# Mutational analysis of a minibinder against an Arenibacter ASCH domain-containing protein

The starting design is a 92-residue helical minibinder that sits across strands, loops and short helices of its target, an ASCH domain-containing protein from Arenibacter. All structures and changes in binding described here are computational predictions, not experimental observations.

Target sequence: MENRSAKHMWGDFLEAHPEFASTKDPDTIQFFENENDADRHSQLALNRTKTATSFSLLGIQHRKESLPKIGSFLIIVDGRGNAQCVVRILSSALKPWFSITEEYSRRDGFDNLTQWKNTYWDYFSKQLSPFGRTPQESMIVICVSFEKVYG

Starting design: SLFDEDDDDEDGRAIRLTRKFLSGEEEEDEESFFKKFAKFDLEDEGILEVIREAAKEKAYEILGGDEELLEAFMEQLEILIEFLRKAIKEEQ

A model of the two together, with the target as the first chain:
């Protein structure tokens, strides 16, 4: 973990929770690409308003990443890379885009499903464009729920 | 019991898992959908056909009979199946 802010926060977490001393260093995650959304959503995670985040399965496949692992930790950073909190993944669900609910959109930190759909369509469009792909109404979304455990 | 009321054969389990996946329901246990699907042999065309038929039927219902959206979803399902095969193979 090369992020100094995140490394410091992880050290503080392990000091407070020595039962996790042998845990591999967590990845950092920034919500969205732009600083305003990243700052806003990191604060929503810090204040426990946001307890979920979403990924495109196609994006994960093209980037050759693994599915989120239940029980693993993530360090949420803001748009400047400053660590805001440590979260732990509680669940991971694969849902078609058309099955996303109002309730889920609020757990993801949005006011409503329309706002969620507009934001993620744009975000996934940007994520997929380097691979010559675009979002689809039928695309599969990875819905990750988490809880803040430190910060 | 004298009667086996367990109708939970492999096909039935695949159908129920597939329907739950499409409904958007959260898993209450700690086992992810990835691990649950990995219990099936995703190289077995027989079980894949069961999964595809269950997915097609449920997605058709959810999509209100929109055949264009259904076809697009079935393409996404194939992407998911291939992703799961690769992920399972890499863990072995």
């Amino acid at each position: 973990m090369e992020n100094r802010s995140a490394k410091h926060m992880w050290g503080d977490f392990l000091e407070a929770h020595p039962e996790f001393a042998s845990t591999k260093d967590p990845d950092t995650i920034q919500f969205f690409e732009n600083e305003n959304d990243a700052d806003r959503h990191s604060q929503l995670a810090l204040n426990r308003t946001k307890t979920a985040t979403s990924f495109s399965l196609l994006g994960i496949q093209h980037r050759k990443e693994s599915l989120p692992k239940i029980g693993s930790f993530l360090i949420i950073v803001d748009g400047r890379g400053n660590a805001q909190c440590v979260v732990r993944i509680l669940s991971s669900a694969l849902k078609p885009w058309f099955s996303i609910t109002e309730e889920y959109s609020r757990r993801d930190g949005f006011d409503n499903l329309t706002q969620w759909k507009n934001t993620y369509w744009d975000y996934f469009s940007k994520q997929l464009s380097p691979f010559g792909r675009t979002p689809q109404e039928s695309m599969i979304v990875i819905c990750v729920s988490f809880e803040k455990v430190y910060g | 019991s004298l009667f086996d009321e367990d109708d939970d054969d492999e096909d039935g389990r695949a159908i129920r898992l597939t329907r739950k996946f499409l409904s958007g329901e959260e898993e209450e246990d700690e086992e992810s959908f990835f691990k649950k699907f990995a219990k099936f042999d995703l190289e077995d065309e027989g079980i894949l056909e069961v999964i595809r038929e269950a997915a097609k039927e449920k997605a058709y219902e959810i999509l209100g009979g929109d055949e264009e959206l259904l076809e697009a979803f079935m393409e996404q399902l194939e992407i998911l199946i291939e992703f799961l095969r690769k992920a399972i193979k890499e863990e072995q």

The binder's fourth helix makes much of the contact: Phe73 and Gln76 lie against the target loop around Ser138, while Ile79, Leu80 and Phe83 meet the target helix carrying Leu57 and Leu58. From the first helix, Phe21 and Leu22 rest on target Leu94 and Pro96, respectively. From the third, Ile62 and Leu63 touch target Phe98. Each design below mutates the current lead, initially this starting design, and is compared with it.

## 1. Ala59→Leu

Ala59→Leu is predicted to be damaging and is not kept. Ala59, in the binder's third helix, has no stable contact with the target, and the mutant yields no reliable bound structure. The contacts therefore offer no explanation.

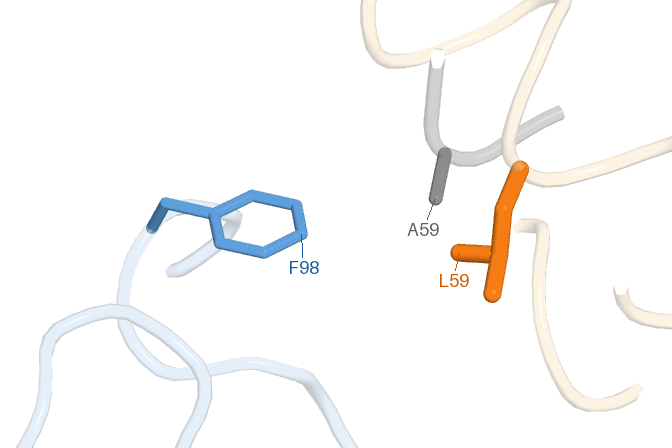
Ala59→Leu and target Phe98, with the old side chain in gray, the new one in orange and target residues in blue. Each close-up shows one of several predicted models, with close polar atoms joined by dashes; only those that persist from model to model count as bonds in the text.

## 2. Gln76→Ala

With Gln76→Ala, the binder is far less likely to bind, by the model, and the lead stands. Gln76 lies against target Ser138, Met139 and Ile140, whereas the mutant cannot be placed with confidence. A methyl group is probably too small here, and it cannot form hydrogen bonds.

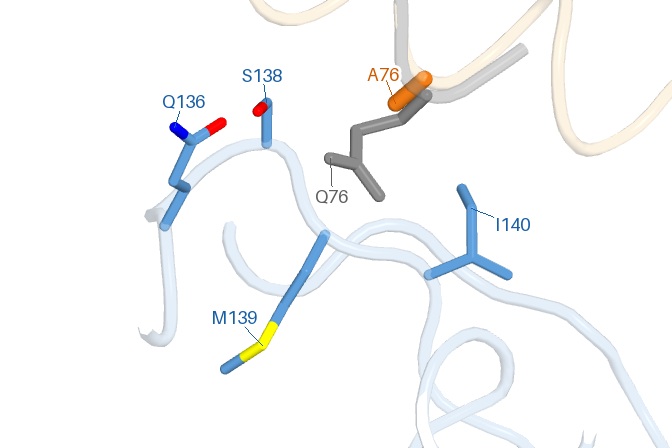
Gln76→Ala with target Gln136, Ser138, Met139 and Ile140.

## 3. Gln76→Asp

Gln76→Asp is predicted to be strongly advantageous, and this design becomes the current lead. The shorter side chain gives up contact with target Met139 and Ile140 but hydrogen-bonds to target Ser138, whose backbone hydrogen bond with binder Leu69 disappears. A compact carboxylate is a good hydrogen-bond acceptor and may suit this loop better than a long amide.

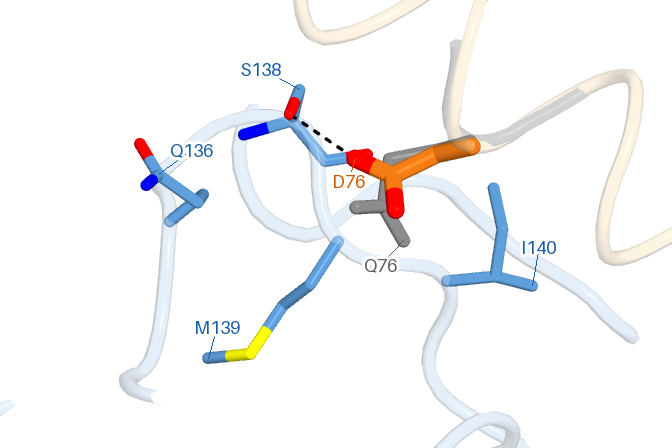
Gln76→Asp with target Gln136, Ser138, Met139 and Ile140.

## 4. Phe3→Leu + Phe21→Leu + Glu30→Ile

The combination Phe3→Leu + Phe21→Leu + Glu30→Ile is more likely to bind, by the model, and all three mutations are carried forward. Position 3 makes no lasting contact before or after. As the binder shifts, position 21 loses its hold on target Leu94, Lys95, Pro96 and Ile140.

In the second helix, Glu30 only grazes target Ile70, whereas Ile30 rests on target Leu67, Ser92 and Leu94 and forms a backbone-to-backbone hydrogen bond with Ser92. Covering these leucines plausibly helps, but this design alone cannot apportion the credit.

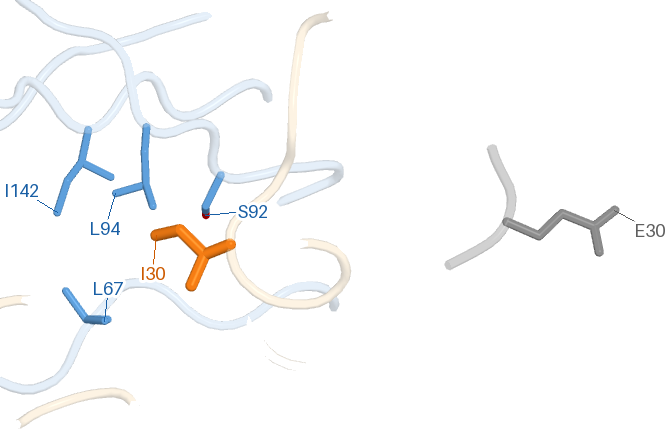
Glu30→Ile with target Leu67, Ser92, Leu94 and Ile142, the old binder superposed on the new pose.

## 5. Glu31→Met + Glu75→Gln + Ile79→Lys

Together, Glu31→Met + Glu75→Gln + Ile79→Lys are predicted to be severely damaging and are discarded. In the lead, Glu31 hydrogen-bonds to the backbone of target Ile70, Glu75 forms a salt bridge with target Arg133, and Ile79 sits against target Leu57, Leu58 and Gln61. The mutant has no dependable pose. Losing the polar contacts or placing a charge against leucines could each be responsible.

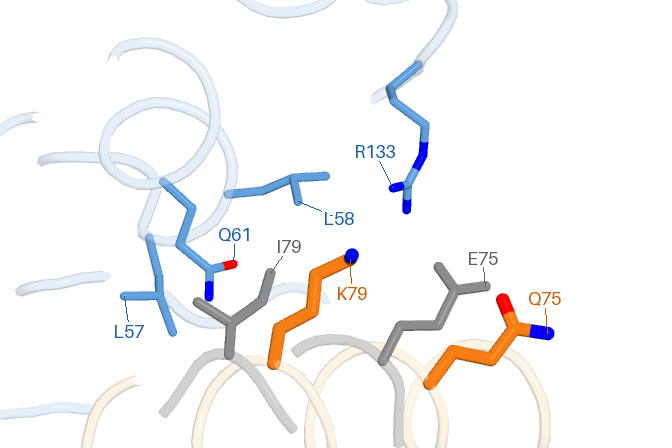
Ile79→Lys and Glu75→Gln with target Leu57, Leu58, Gln61 and Arg133.

## 6. Glu28→Asp + Ile62→Met + Asp76→Asn

Glu28→Asp + Ile62→Met + Asp76→Asn makes the binder much less likely to bind, by the model, so the lead is unchanged. Position 28 still only brushes the target strand, and position 62 still touches target Phe98. Asp76, which in the current lead rests on target Ile140 and hydrogen-bonds to its backbone, gives way to an asparagine that bonds to target Gln136 instead. This exchange is the likeliest cause, although it is not isolated.

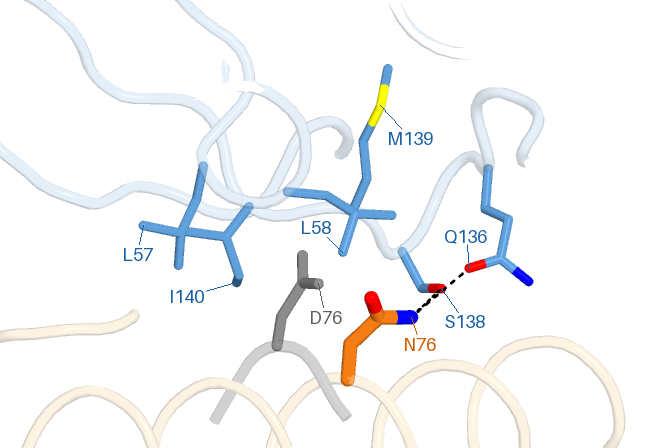
Asp76→Asn with target Leu57, Leu58, Gln136, Ser138, Met139 and Ile140.

## 7. Glu28→Val

Glu28→Val is predicted to be advantageous and joins the lead. Glu28, in the loop before the binder's second helix, scarcely reaches target Ser92, Ala93 and Leu94. Val28 forms a backbone-to-backbone hydrogen bond with Leu94, although binder Glu31 loses its bond to target Ile70. Small, β-branched valine favors an extended backbone, which may help the loop pair with the target strand.

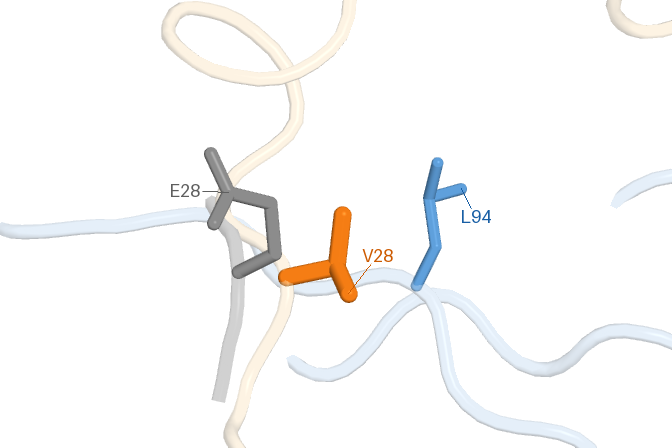
Glu28→Val with target Leu94.

## 8. Ile30→Glu

The reversion Ile30→Glu is far less likely to bind, by the model, and Ile30 stays. Contacts with target Leu67, Ser92, Leu94 and Ile142 vanish, along with the backbone pairing to Ser92. The binder shifts, leaving Glu30 only skimming target Ile70 and Leu90. This single mutation shows that position 30 matters, probably because a carboxylate is poorly suited to so hydrophobic a patch.

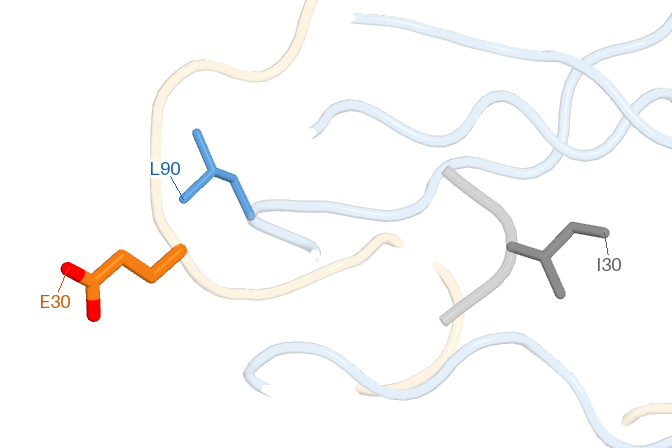
Ile30→Glu with target Leu90, the old binder superposed on the new pose.

## 9. Val28→Tyr

For Val28→Tyr, the predicted effect is highly damaging, and valine is retained. Tyr28 touches target Ala93 and bonds to the backbone of target Leu94, but its own backbone now pairs with target Ser92. Binder Ile30 loses that same pairing and its contact with target Leu67. The large ring appears to push the loop out of register, a cost that the new hydrogen bonds do not offset.

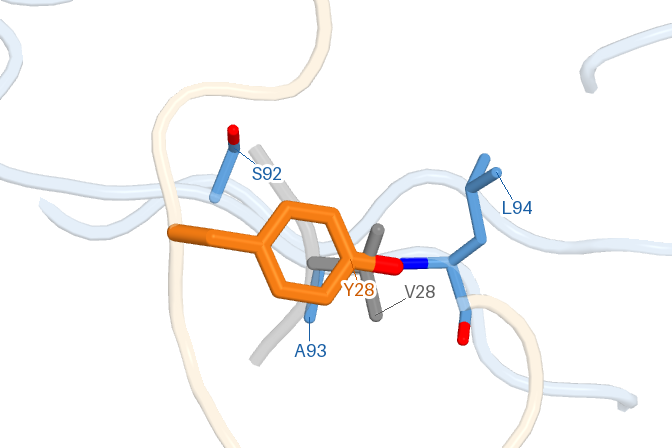
Val28→Tyr with target Ser92, Ala93 and Leu94, the old binder superposed on the new pose.

## 10. Ile30→Gln

Ile30→Gln leaves the binder less likely to bind, by the model, and is not adopted. Gln30 preserves the contact with target Leu67 and the backbone pairing with target Ser92, and adds hydrogen bonds to Ser92 and the backbone of target Pro68. However, it no longer reaches target Leu94 or Ile142. The neutral amide costs less than glutamate, but hydrophobic coverage seems worth more here than extra polar bonds.

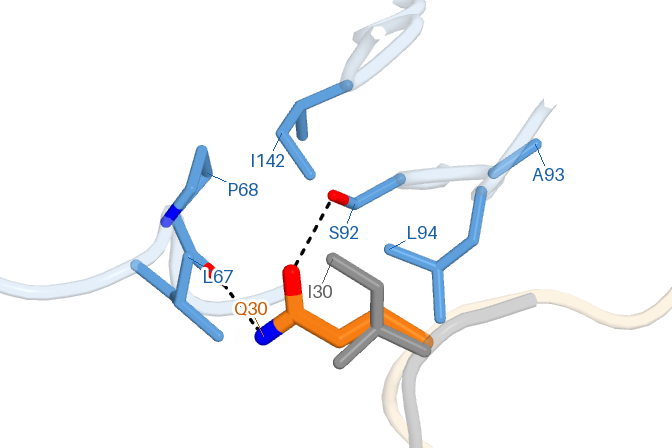
Ile30→Gln with target Leu67, Pro68, Ser92, Ala93, Leu94 and Ile142.

## 11. Asp76→His

Asp76→His is predicted to be very damaging, so aspartate remains. His76 lies against target Ser138, Met139 and Ile140, but trades the hydrogen bond to the Ile140 backbone for one to target Gln136, as asparagine does. Binder Leu63 and Leu69 also lose interactions with Ser138. The site seems to need a small, charged acceptor more than broader contact.

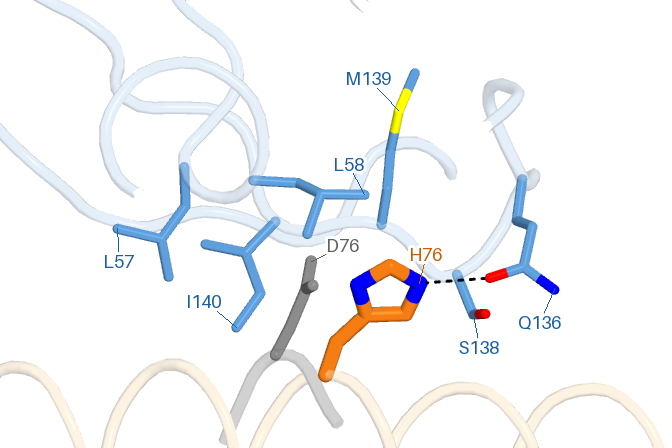
Asp76→His with target Leu57, Leu58, Gln136, Ser138, Met139 and Ile140.

## 12. Ile62→Ala

With Ile62→Ala, the design is more likely to bind, by the model, and becomes the current lead. The truncation removes a contact with target Phe98, while binder Leu21 gains one with target Ile140 and binder Phe83 with target Ile60. Less bulk on the third helix may let the binder settle more closely elsewhere.

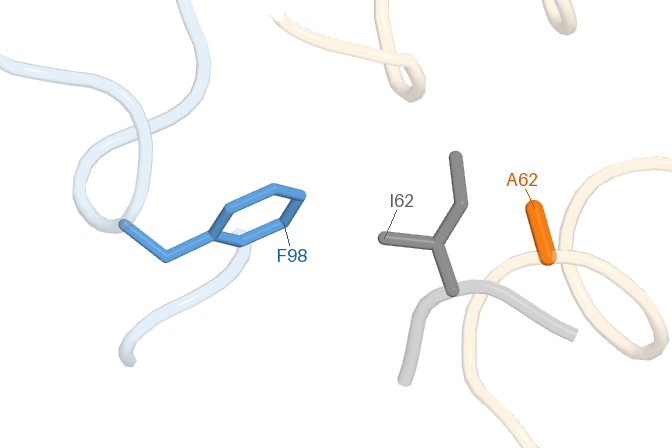
Ile62→Ala with target Phe98.

## 13. Ala72→Asn

A strongly damaging effect is predicted for Ala72→Asn, which is dropped. Both residues touch target Gln136 from the fourth helix, so the local contacts explain little. Farther away, binder Leu21 and Leu22 leave target Ile140 and Phe98, and Val28 loses its backbone pairing with target Leu94, although Glu26 gains salt bridges to target Lys95 and Arg107. Asparagine, larger and less helix-favoring than alanine, may disturb how the binder sits.

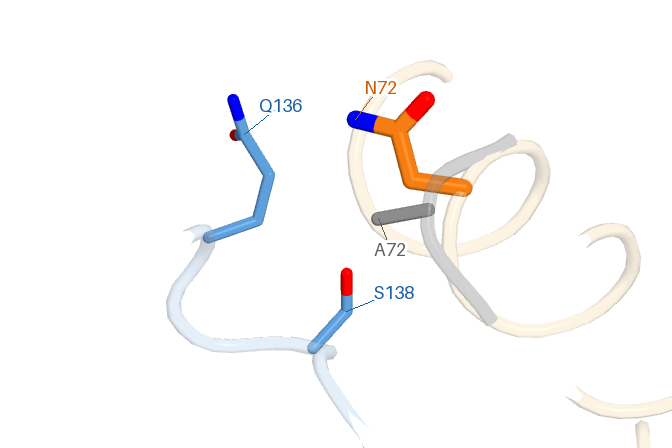
Ala72→Asn with target Gln136 and Ser138.

## 14. Leu22→Ala

Leu22→Ala is predicted to be tolerated, with no clear change, and the lead keeps leucine. Leu22 covers target Pro96 and Phe98, whereas Ala22 only grazes Phe98. Binder Ala62 now touches Phe98 and Glu27 forms a salt bridge with target Arg107, so the loss may be compensated, or simply minor.

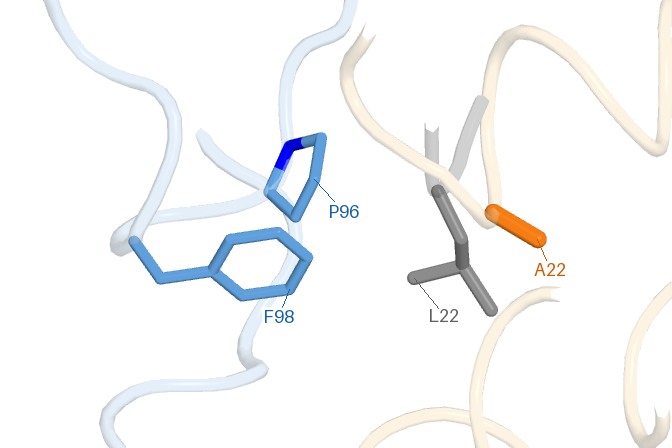
Leu22→Ala with target Pro96 and Phe98.

## 15. Val28→Trp

The Val28→Trp mutant is much less likely to bind, by the model, and is set aside. Trp28 keeps the backbone pairing with target Leu94 but lacks the close packing that valine has against it in the current lead. Binder Leu21 also loses contact with target Leu94 and Ile140. As with tyrosine, the ring is probably too bulky for this position.

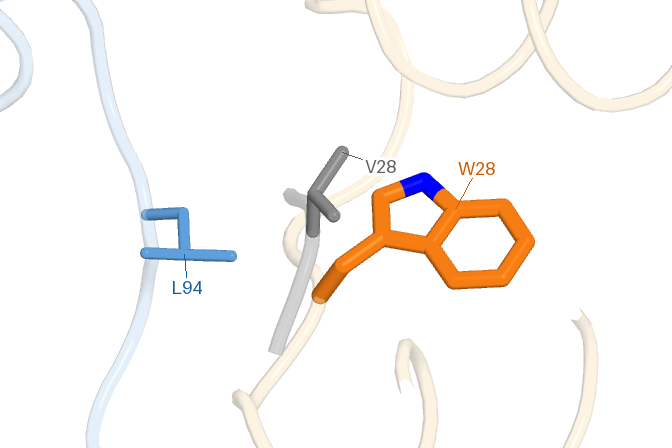
Val28→Trp with target Leu94.

## 16. Glu68→Arg

Glu68→Arg is about as likely to bind as the current lead, by the model, and is not carried forward. Either side chain, near the start of the fourth helix, makes only glancing contact with target Gln136. This peripheral placement would explain why reversing the charge matters so little.

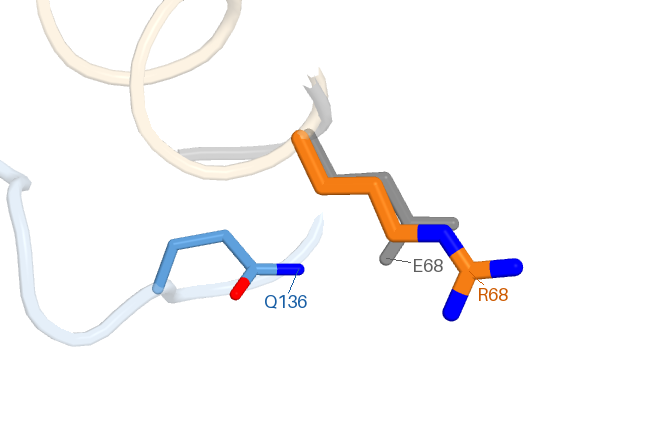
Glu68→Arg with target Gln136.

## 17. Phe33→Met + Ala72→Asn + Glu91→Ala

Phe33→Met + Ala72→Asn + Glu91→Ala is predicted to be severely damaging, leaving the lead in place. Position 33 still touches target Leu94, and position 91 stays clear of the target. Asn72 adds a hydrogen bond to target Gln136, but binder Leu21 and Leu22 again lose hydrophobic contacts. Given design 13, Ala72→Asn could account for the result by itself.

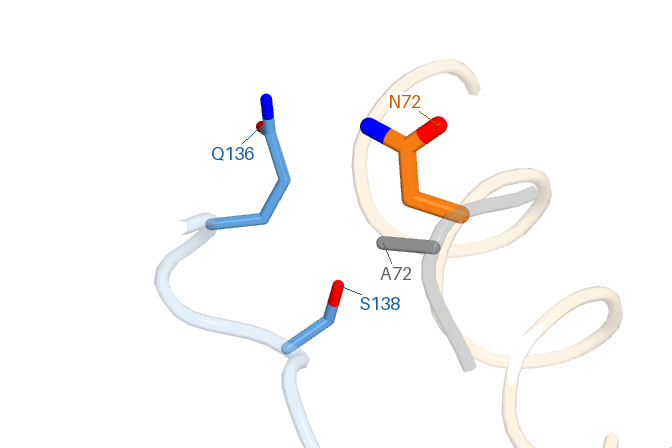
Ala72→Asn with target Gln136 and Ser138.

## The final design and what the target favors

The best overall is design 12, which carries Phe3→Leu + Phe21→Leu + Glu28→Val + Glu30→Ile + Ile62→Ala + Gln76→Asp. By the model, it is far more likely to bind than the starting design, and its interface is predicted with confidence.

Final design: SLLDEDDDDEDGRAIRLTRKLLSGEEEVDIESFFKKFAKFDLEDEGILEVIREAAKEKAYEALGGDEELLEAFMEDLEILIEFLRKAIKEEQ

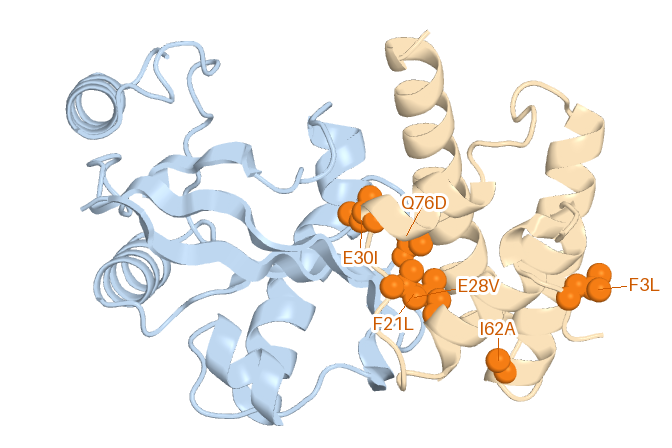
The final complex, with the target in pale blue, the binder in pale orange and side chains that differ from the start as orange spheres.

The predictions favor a binder anchored in two places. Along the target strand at Ser92 and Leu94, they favor backbone pairing supported by branched hydrophobic side chains: a compact valine at binder position 28, and an isoleucine at 30 that also covers target Leu67. At the backbone of target Ile140, they favor aspartate at binder position 76.

Between and beside these anchors, binder Leu21, Phe33, Phe34, Phe73, Ile79, Leu80 and Phe83 cover the target's hydrophobic surface, and Glu75 pairs with target Arg133, although none is varied alone. Alanine is preferred at binder positions 59, 62 and 72, while 22 and 68 tolerate the mutations tried.

The predictions argue against large aromatic rings at binder position 28, polar or acidic side chains at 30, asparagine at 72 and replacing Asp76. They also argue against adding hydrogen bonds at the expense of hydrophobic packing or strand pairing.